Designing a nanobody against an Oscillibacter NifU family protein

A helix-borne phenylalanine lies amid the modelled binding site on this target, a NifU family protein from Oscillibacter. All structures and outcomes described here are inferred by computation, and none has been observed experimentally.

Target sequence: MEKRVKDLIAEINSFTSEGGFSVKFIALTAENVVKLRLEGPEVAAAQATMKSVIEQMAKTYMPEISGLEFV

Starting nanobody (VHH): QVQLVESGGGLVQAGGSLRLSCAASGATDGIILYTWFRQAPGKEREFVAAVVVGDGITTYLPSVKGRFTISRDNAKNTVYLQMSSLKPEDTAVYYCGGLELLRSGRRFVADYWGQGTQVTVSS

Structure prediction before any mutation:
């Protein structure tokens, strides 16, 4: 599970690098909650849309994740 | 495959308005995000705006927030960037982008880009 999450994040980062921000994997909890951080100079501008995109991808590819937390 | 074609660019005086269009064609069902980026001569490509398909959440570059509006017409499969209160620093080639969720294969996503439309804002 953790490896698949990291692979998904890596592909998101290949897309977002032109937008001036990146997504960092922080942790996978025992409750299967994935903790992520959005970083970069334009993170405030992109935060709402990228949270929505990551949530859609997780729902599509990893429905076993119980939740996402952006820290 | 998806094709994105931008239009609506041109020469405009400072303070003026333009509406850019991005027509999406092909197998667009998997697109979850549409974006606008811009690139001025000698500068890196810069994010401008994005809209999420479905929930309609939008995001803007801080310097254009309140002046630019991204929107989408589902029936026409077209994304718009309404630009108002234009400034000389908005001069750039504007690119439409799309992010597709892939159903199979090694990769999860694919991105698509148009060829760009020139916007020139004179003082």
């Amino acid at each position: 599970m953790e490896k698949r999450v990291k692979d998904l994040i890596a592909e998101i980062n290949s897309f977002t690098s032109e937008g001036g921000f990146s997504v960092k994997f922080i942790a996978l909890t025992a409750e299967n909650v994935v903790k992520l951080r959005l970083e970069g100079p334009e993170v405030a501008a992109a935060q709402a849309t990228m949270k929505s995109v990551i949530e859609q991808m997780a729902k599509t590819y990893m429905p076993e994740i119980s939740g996402l937390e952006f820290v | 495959q998806v094709q994105l074609v931008e239009s609506g660019g041109g020469l405009v005086q400072a303070g003026g308005s333009l509406r850019l269009s991005c027509a999406a064609s092909g197998a667009t069902d998997g697109i979850i995000l549409y974006t606008w980026f811009r690139q001025a001569p000698g500068k890196e490509r810069e994010f401008v705006a994005a809209v999420v398909v479905g929930d309609g959440i939008t995001t803007y570059l801080p310097s254009v927030k309140g002046r630019f509006t991204i929107s989408r017409d589902n029936a026409k499969n077209t994304v718009y960037l309404q630009m108002s209160s234009l400034k000389p620093e908005d001069t750039a080639v504007y690119y439409c982008g799309g992010l597709e969720l892939l159903r199979s294969g090694r990769r999860f996503v694919a991105d698509y880009w148009g060829q760009g439309t020139q916007v020139t804002v004179s003082s």

Numbering is sequential along each chain and follows no antibody scheme. In the starting design, which is the first lead, CDR1 and CDR3 meet at that phenylalanine, target Phe15. CDR3 also reaches target Glu11 and Tyr61, CDR2 lies along the helix bearing target Thr49 and Ser52, and framework Arg45 forms a salt bridge with target Glu18. Residues belong to the nanobody unless marked as the target's.

1. Problem: What does p.Asp55Gly + p.Thr59Glu do in CDR2? Solution: The variant underperforms in silico and cannot be placed reliably on the target. In the current lead, Asp55 hydrogen-bonds to target Ser52, and Thr59 to target Ala45 and Thr49. A long, charged glutamate may fit that snug spot poorly, though the glycine could also contribute.

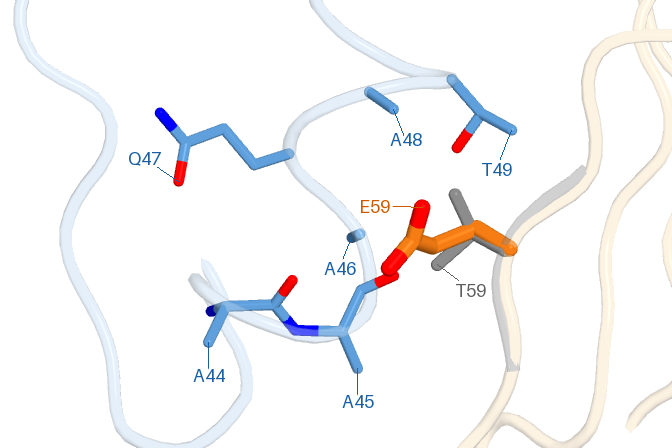
The p.Thr59Glu substitution is overlaid on the lead's pose, with the old side chain gray, the new one orange, and target residues including Ala45 and Thr49 blue. Dashes in these pictures mark polar contacts in a single prediction; the discussion ignores those that don't recur across predictions.

2. Problem: How does p.Asp55Ile + p.Phe108Met, spanning CDR2 and CDR3, fare? Solution: It is inferior by the score, with an uncertain binding mode. Phe108 ordinarily rests against target Asp7, Leu8, Glu11 and Tyr61, a surface that flexible methionine may cover less well. Isoleucine also lacks the polar group that bonds to target Ser52.

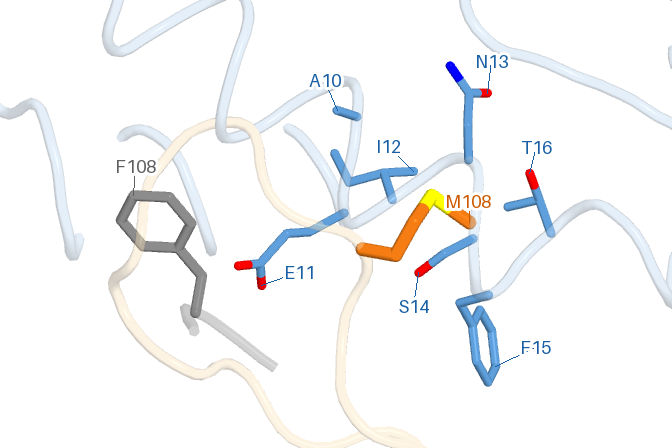
Laid onto the lead's pose, p.Phe108Met appears with target Glu11, Ile12 and Phe15.

3. Problem: What follows from p.Asp55Pro + p.Ile57Thr in CDR2? Solution: The variant scores about level with the current lead, which stays. Pro55 only grazes target Ser52 and Gln56, giving up the hydrogen bond, while Thr57 keeps target Ala48 but loses target Thr49. Ile32 also leaves target Val53. These contacts appear dispensable here.

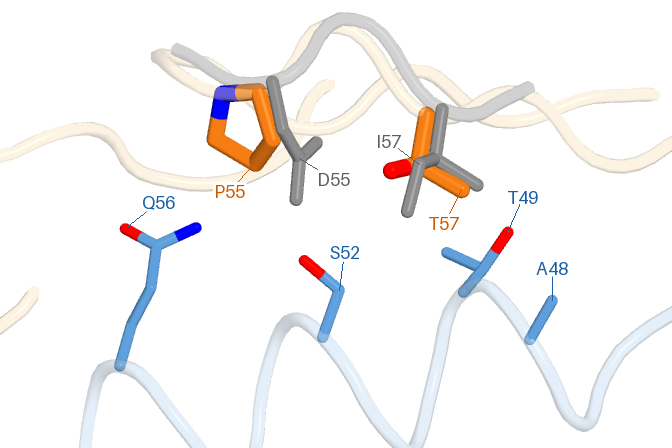
The pair p.Asp55Pro + p.Ile57Thr is shown with target Ala48, Thr49, Ser52 and Gln56.

4. Problem: What about p.Ile32Phe + p.Leu33Ile + p.Ile57Glu, across CDR1 and CDR2? Solution: This combination underperforms in silico and yields no trustworthy complex. In the current lead, Ile32 meets target Val53 and Gln56, Leu33 meets target Phe15 and Val53, and Ile57 covers target Ala48 and Thr49. Either reshaping the hydrophobic pair or putting charge on a small, uncharged patch could be responsible.

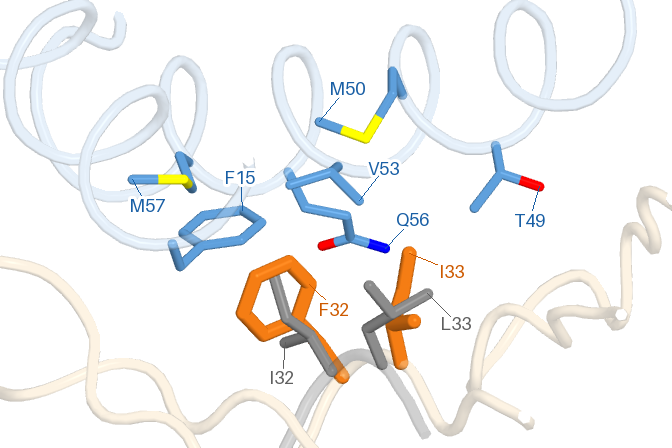
Target Phe15, Val53 and Gln56 accompany p.Ile32Phe + p.Leu33Ile.

5. Problem: How does p.Ile32Leu + p.Leu102Tyr + p.Arg103Gly, in CDR1 and CDR3, compare? Solution: By the score it is inferior, and its placement is unresolved. Leu102 normally bonds through its backbone to target Tyr61, while Arg103 just brushes target Thr60. A bulky ring beside a flexible glycine might unsettle this stretch, or Leu32 might sit differently against target Val53.

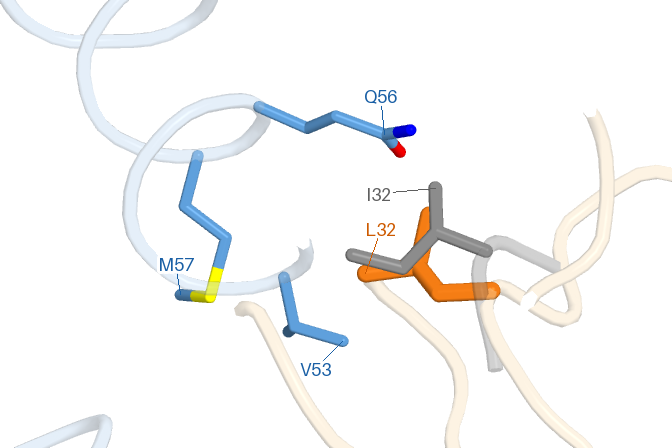
The p.Ile32Leu substitution is drawn with target Val53, Gln56 and Met57.

6. Problem: What comes of p.Ile57Thr + p.Leu102Val + p.Val109Arg, in CDR2 and CDR3? Solution: It underperforms in silico, without a dependable pose. Thr57 is tolerated in variant 3, so suspicion falls on CDR3. Val109 lies against target Met57 while its backbone bonds to target Glu11, and a large, charged arginine plausibly suits that space badly.

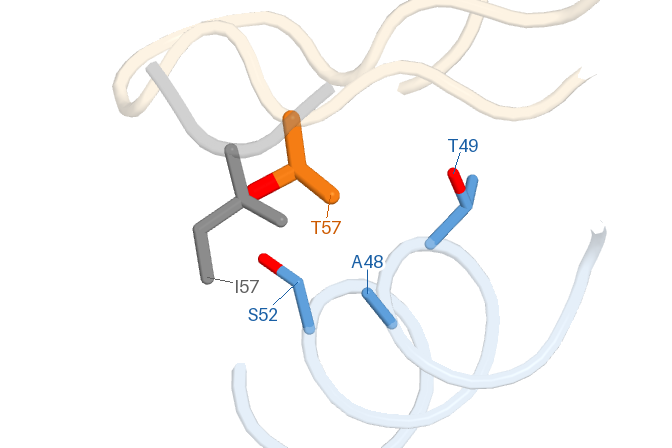
Target Ala48, Thr49 and Ser52 are shown around p.Ile57Thr.

7. Problem: Where does p.Leu99Ile + p.Arg107Leu in CDR3 leave the design? Solution: The result is inferior by the score, and no convincing arrangement emerges. In the current lead, Leu99 contacts target Phe15 and Arg107 lies along target Glu11. Leucine at 107 removes a positive charge beside that acid, one possible cause.

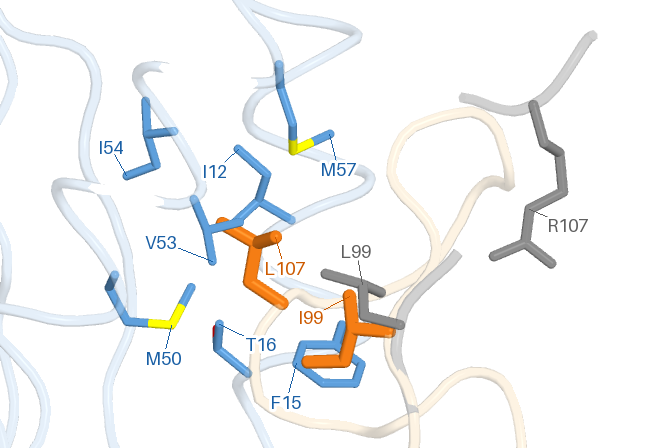
An overlay on the lead's pose shows p.Leu99Ile + p.Arg107Leu with target Ile12, Phe15 and Met57.

8. Problem: What happens with p.Asp55Tyr + p.Asp111Ser, replacing acids in CDR2 and CDR3? Solution: It roughly ties in silico and is not carried forward. Tyr55 skims target Ser52 and Gln56 without the former hydrogen bond, while Ser111 touches target Phe15 as aspartate does. Framework Trp113 gains target Glu18, perhaps offsetting the departure of Ile57 from target Ala48 and Thr49.

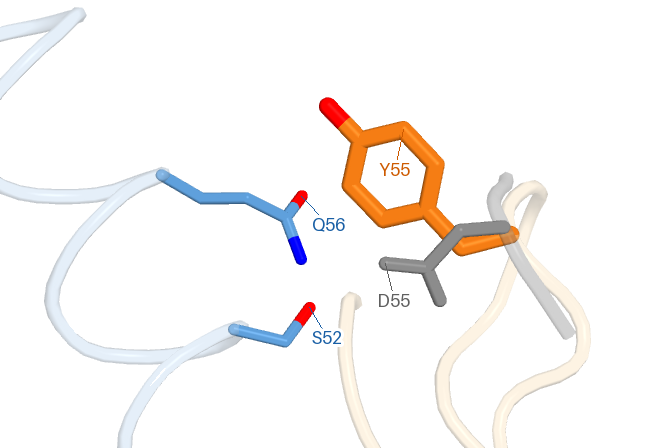
The p.Asp55Tyr substitution appears beside target Ser52 and Gln56.

9. Problem: How does the design respond to p.Leu102Gly + p.Phe108Leu in CDR3? Solution: It underperforms in silico, leaving the new contacts unknown. Both original residues make backbone hydrogen bonds to target Tyr61. Glycine may loosen that backbone, while leucine offers less surface than the ring it replaces.

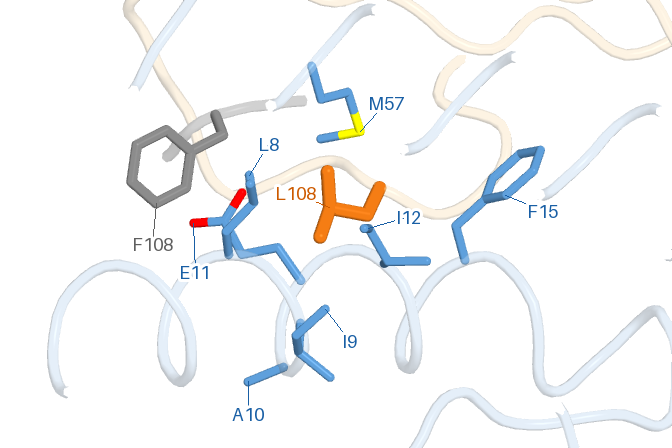
Superimposed on the lead's pose, p.Phe108Leu is shown with target Leu8, Glu11 and Ile12.

10. Problem: What is the effect of p.Asp55Glu + p.Leu99Ile + p.Arg106Lys, in CDR2 and CDR3? Solution: The score is essentially unchanged, so the current lead remains. Glu55 preserves the hydrogen bond to target Ser52, Ile99 still meets target Phe15, and Lys106 stays at the fringe of target Glu11, although Leu33 loses target Phe15. Tolerance of Ile99 suggests that p.Arg107Leu is the likelier liability in variant 7.

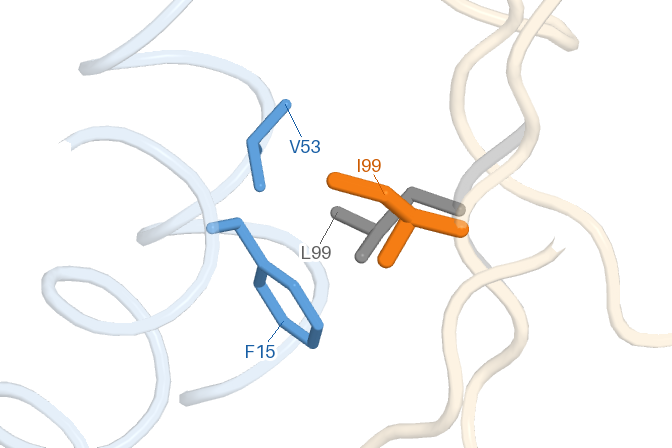
Target Phe15 and Val53 are drawn with p.Leu99Ile.

11. Problem: How does p.Ile57Asp + p.Arg106His, in the same loops, turn out? Solution: It is inferior by the score, with no reliable binding geometry. Arg106 has little contact to lose, whereas Ile57 covers target Ala48 and Thr49. The cost of shielding aspartate's charge from water there is a reasonable, unproven explanation.

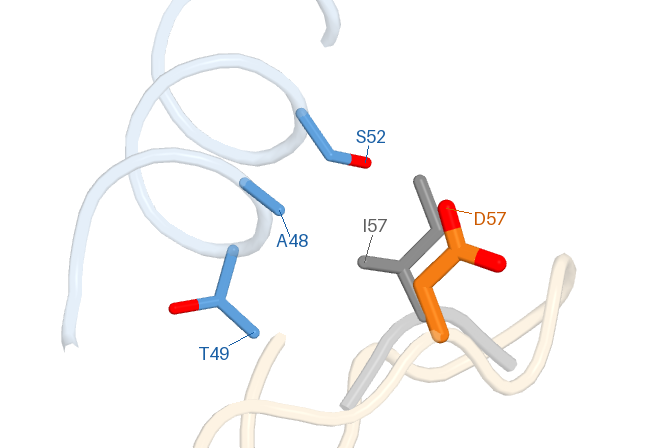
The p.Ile57Asp substitution is laid onto the lead's pose near target Ala48, Thr49 and Ser52.

12. Problem: What does p.Leu33Thr + p.Leu101Val do to CDR1 and CDR3? Solution: The variant underperforms in silico, and its position on the target is doubtful. Leu33 reaches target Phe15 and Val53, and Leu101 reaches target Met57, Thr60 and Tyr61. Both replacements are shorter and branch near the backbone, so they may fall short of these partners.

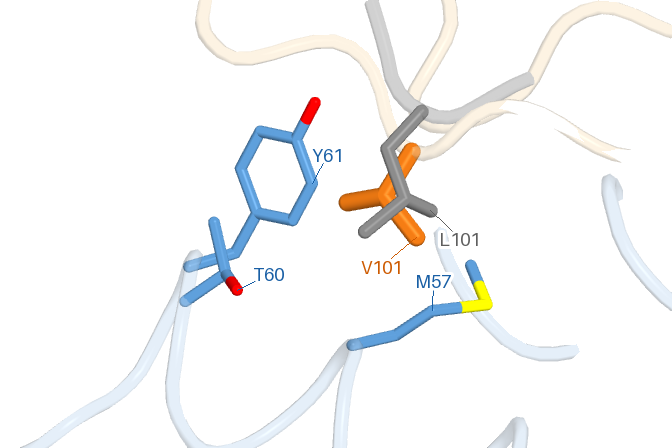
Target Met57, Thr60 and Tyr61 frame p.Leu101Val.

13. Problem: What results from p.Arg107Lys + p.Val109Gly in CDR3? Solution: This pair proves inferior by the score and gives no settled complex. Lysine keeps the positive charge that lies beside target Glu11. Glycine, however, deletes the side chain touching target Met57 and may weaken the backbone bond to target Glu11 by adding flexibility.

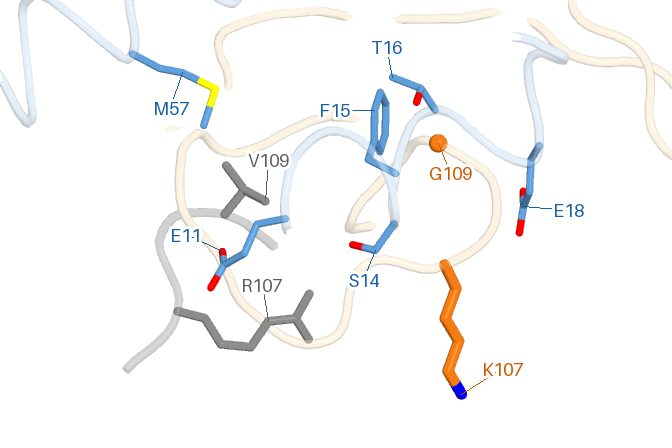
Overlaid on the lead's pose, p.Arg107Lys + p.Val109Gly appears with target Glu11, Phe15 and Met57.

14. Problem: How does p.Thr58Ile + p.Val109Ile, in CDR2 and CDR3, fare? Solution: It outperforms the starting design in silico and becomes the current lead. Ile109 retains the backbone bond to target Glu11 and the contact with target Met57, and adds packing against target Glu11 and Ile12. Position 58 hardly reaches target Thr49 before or after. The extra carbon at 109 probably fills hydrophobic space, though neither substitution is tested alone.

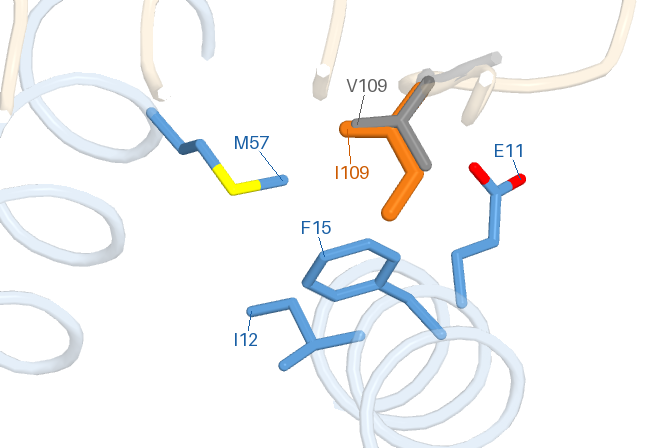
The p.Val109Ile substitution is shown among target Glu11, Ile12, Phe15 and Met57.

15. Problem: What about p.Leu101Lys + p.Phe108Tyr + p.Asp111Gly, all in CDR3? Solution: The variant is superior by the score, and all three substitutions carry forward. Lys101 keeps leucine's packing partners and adds a hydrogen bond to target Thr60, as suits a long hydrocarbon stem with a polar tip. Tyr108 covers the same residues as phenylalanine but loses the backbone bond to target Tyr61, and Gly111 largely withdraws from target Phe15. Elsewhere, Ile32 gains target Met57, Phe37 gains target Phe21, and Arg45 bonds to the backbone of target Glu18, while Leu33 loses target Phe15. No single substitution can take the credit.

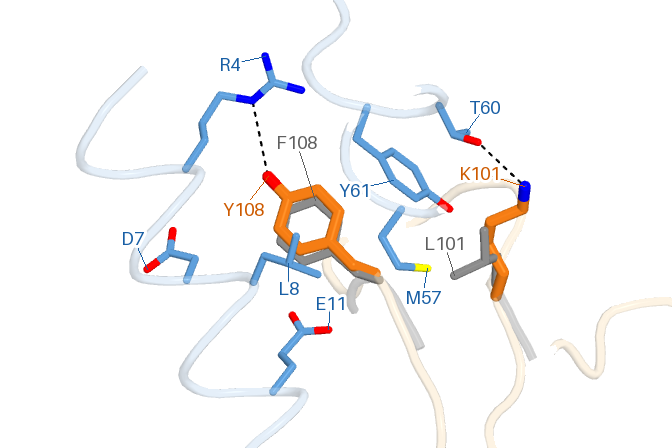
The pair p.Leu101Lys + p.Phe108Tyr is drawn with target Asp7, Leu8, Glu11, Thr60 and Tyr61.

16. Problem: What follows from p.Leu33Tyr + p.Arg103Leu, in CDR1 and CDR3? Solution: It outperforms the current lead in silico by a wide margin and replaces it. Where Leu33 touches only target Val53, Tyr33 spans target Phe15, Thr49, Met50 and Val53. Position 103 remains marginal to target Tyr61. In the framework, Phe37 trades target Phe21 for target Glu18, and Arg45 leaves target Gly19 and regains its salt bridge to target Glu18. A ring bridging target helices is the likeliest explanation, although Leu103 may contribute.

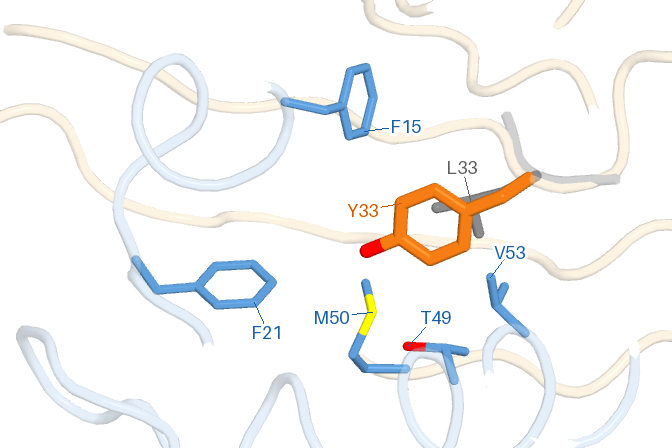
Target Phe15, Thr49, Met50 and Val53 surround p.Leu33Tyr.

17. Problem: How does p.Tyr33Trp + p.Leu99Ala + p.Arg106Tyr, in the same loops, compare? Solution: It is far inferior by the score and is dropped. Trp33 keeps tyrosine's partners and adds target Thr16, Ala99 still touches target Phe15, and Tyr106 loses a faint contact with target Glu11. Val52 gains target Val53, but Ile57 loses target Thr49 and Ile109 loses target Met57. These contacts do not readily explain so large a fall. Tryptophan may crowd the site, or alanine may leave a cavity.

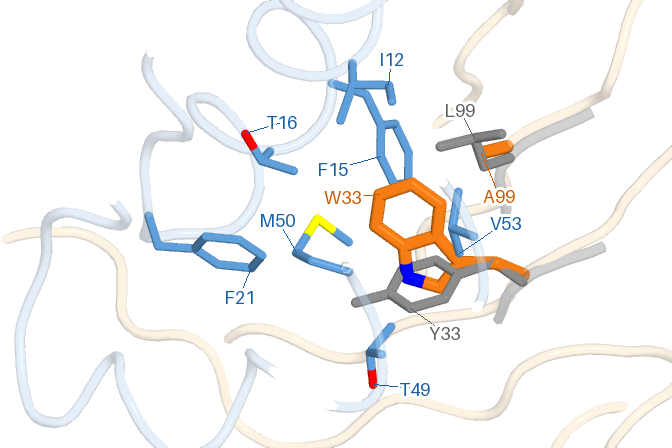
The pair p.Tyr33Trp + p.Leu99Ala appears with target Phe15, Thr16, Met50 and Val53.

18. Problem: What happens with p.Tyr108Leu + p.Ile109Leu in CDR3? Solution: The variant underperforms in silico, and the current lead stands. Both backbone bonds to target Glu11 survive, and Leu109 adds target Leu8. However, Leu108 misses target Asp7 and Met62, which tyrosine reaches, and Arg107 slips off target Glu11. The loss of the broad ring plausibly matters, in keeping with variants 2 and 9.

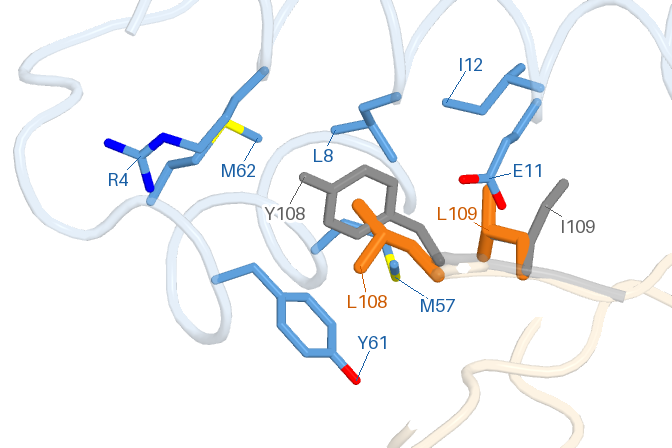
Target Leu8, Glu11, Tyr61 and Met62 are shown with p.Tyr108Leu + p.Ile109Leu.

The best design overall is variant 16, which carries p.Leu33Tyr + p.Thr58Ile + p.Leu101Lys + p.Arg103Leu + p.Phe108Tyr + p.Val109Ile + p.Asp111Gly. It far outperforms the start in silico, and its interface is predicted with confidence.

Final sequence: QVQLVESGGGLVQAGGSLRLSCAASGATDGIIYYTWFRQAPGKEREFVAAVVVGDGIITYLPSVKGRFTISRDNAKNTVYLQMSSLKPEDTAVYYCGGLEKLLSGRRYIAGYWGQGTQVTVSS

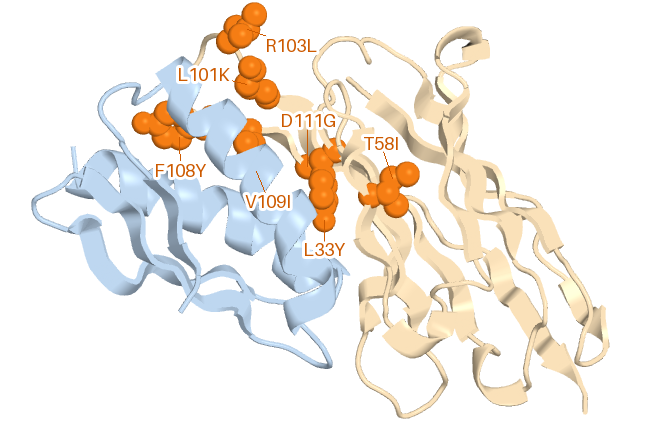
The whole final complex shows the target in pale blue and the nanobody in pale orange, with side chains that differ from the start as orange spheres.

The predictions favor a binder that fills the largely hydrophobic surface between the target's helices. At its centre, they favor tyrosine at 33 against target Phe15, Thr49, Met50 and Val53, supported by leucine or isoleucine at 99. In CDR3, they favor an aromatic ring at 108 across target Leu8 and Tyr61, and isoleucine at 109 against target Ile12 and Met57. Both backbones bond to target Glu11, with Arg107 alongside. A long side chain such as lysine at 101 reaches target Thr60, and the backbone of Leu102 holds target Tyr61.

Around this core, the favored design keeps Thr59 bonded to target Thr49 and gathers framework Phe37, Arg45 and Trp113 around target Glu18. Position 55 accepts varied side chains, so its hydrogen bond seems optional.

The predictions disfavor variants with acids at 57 or 59, nonaromatic residues at 108, glycine or arginine at 109, replacements at 32, 102 or 107, shortened side chains at 33, 99 or 101, or tryptophan at 33. Every variant combines substitutions, so each of these preferences remains an inference.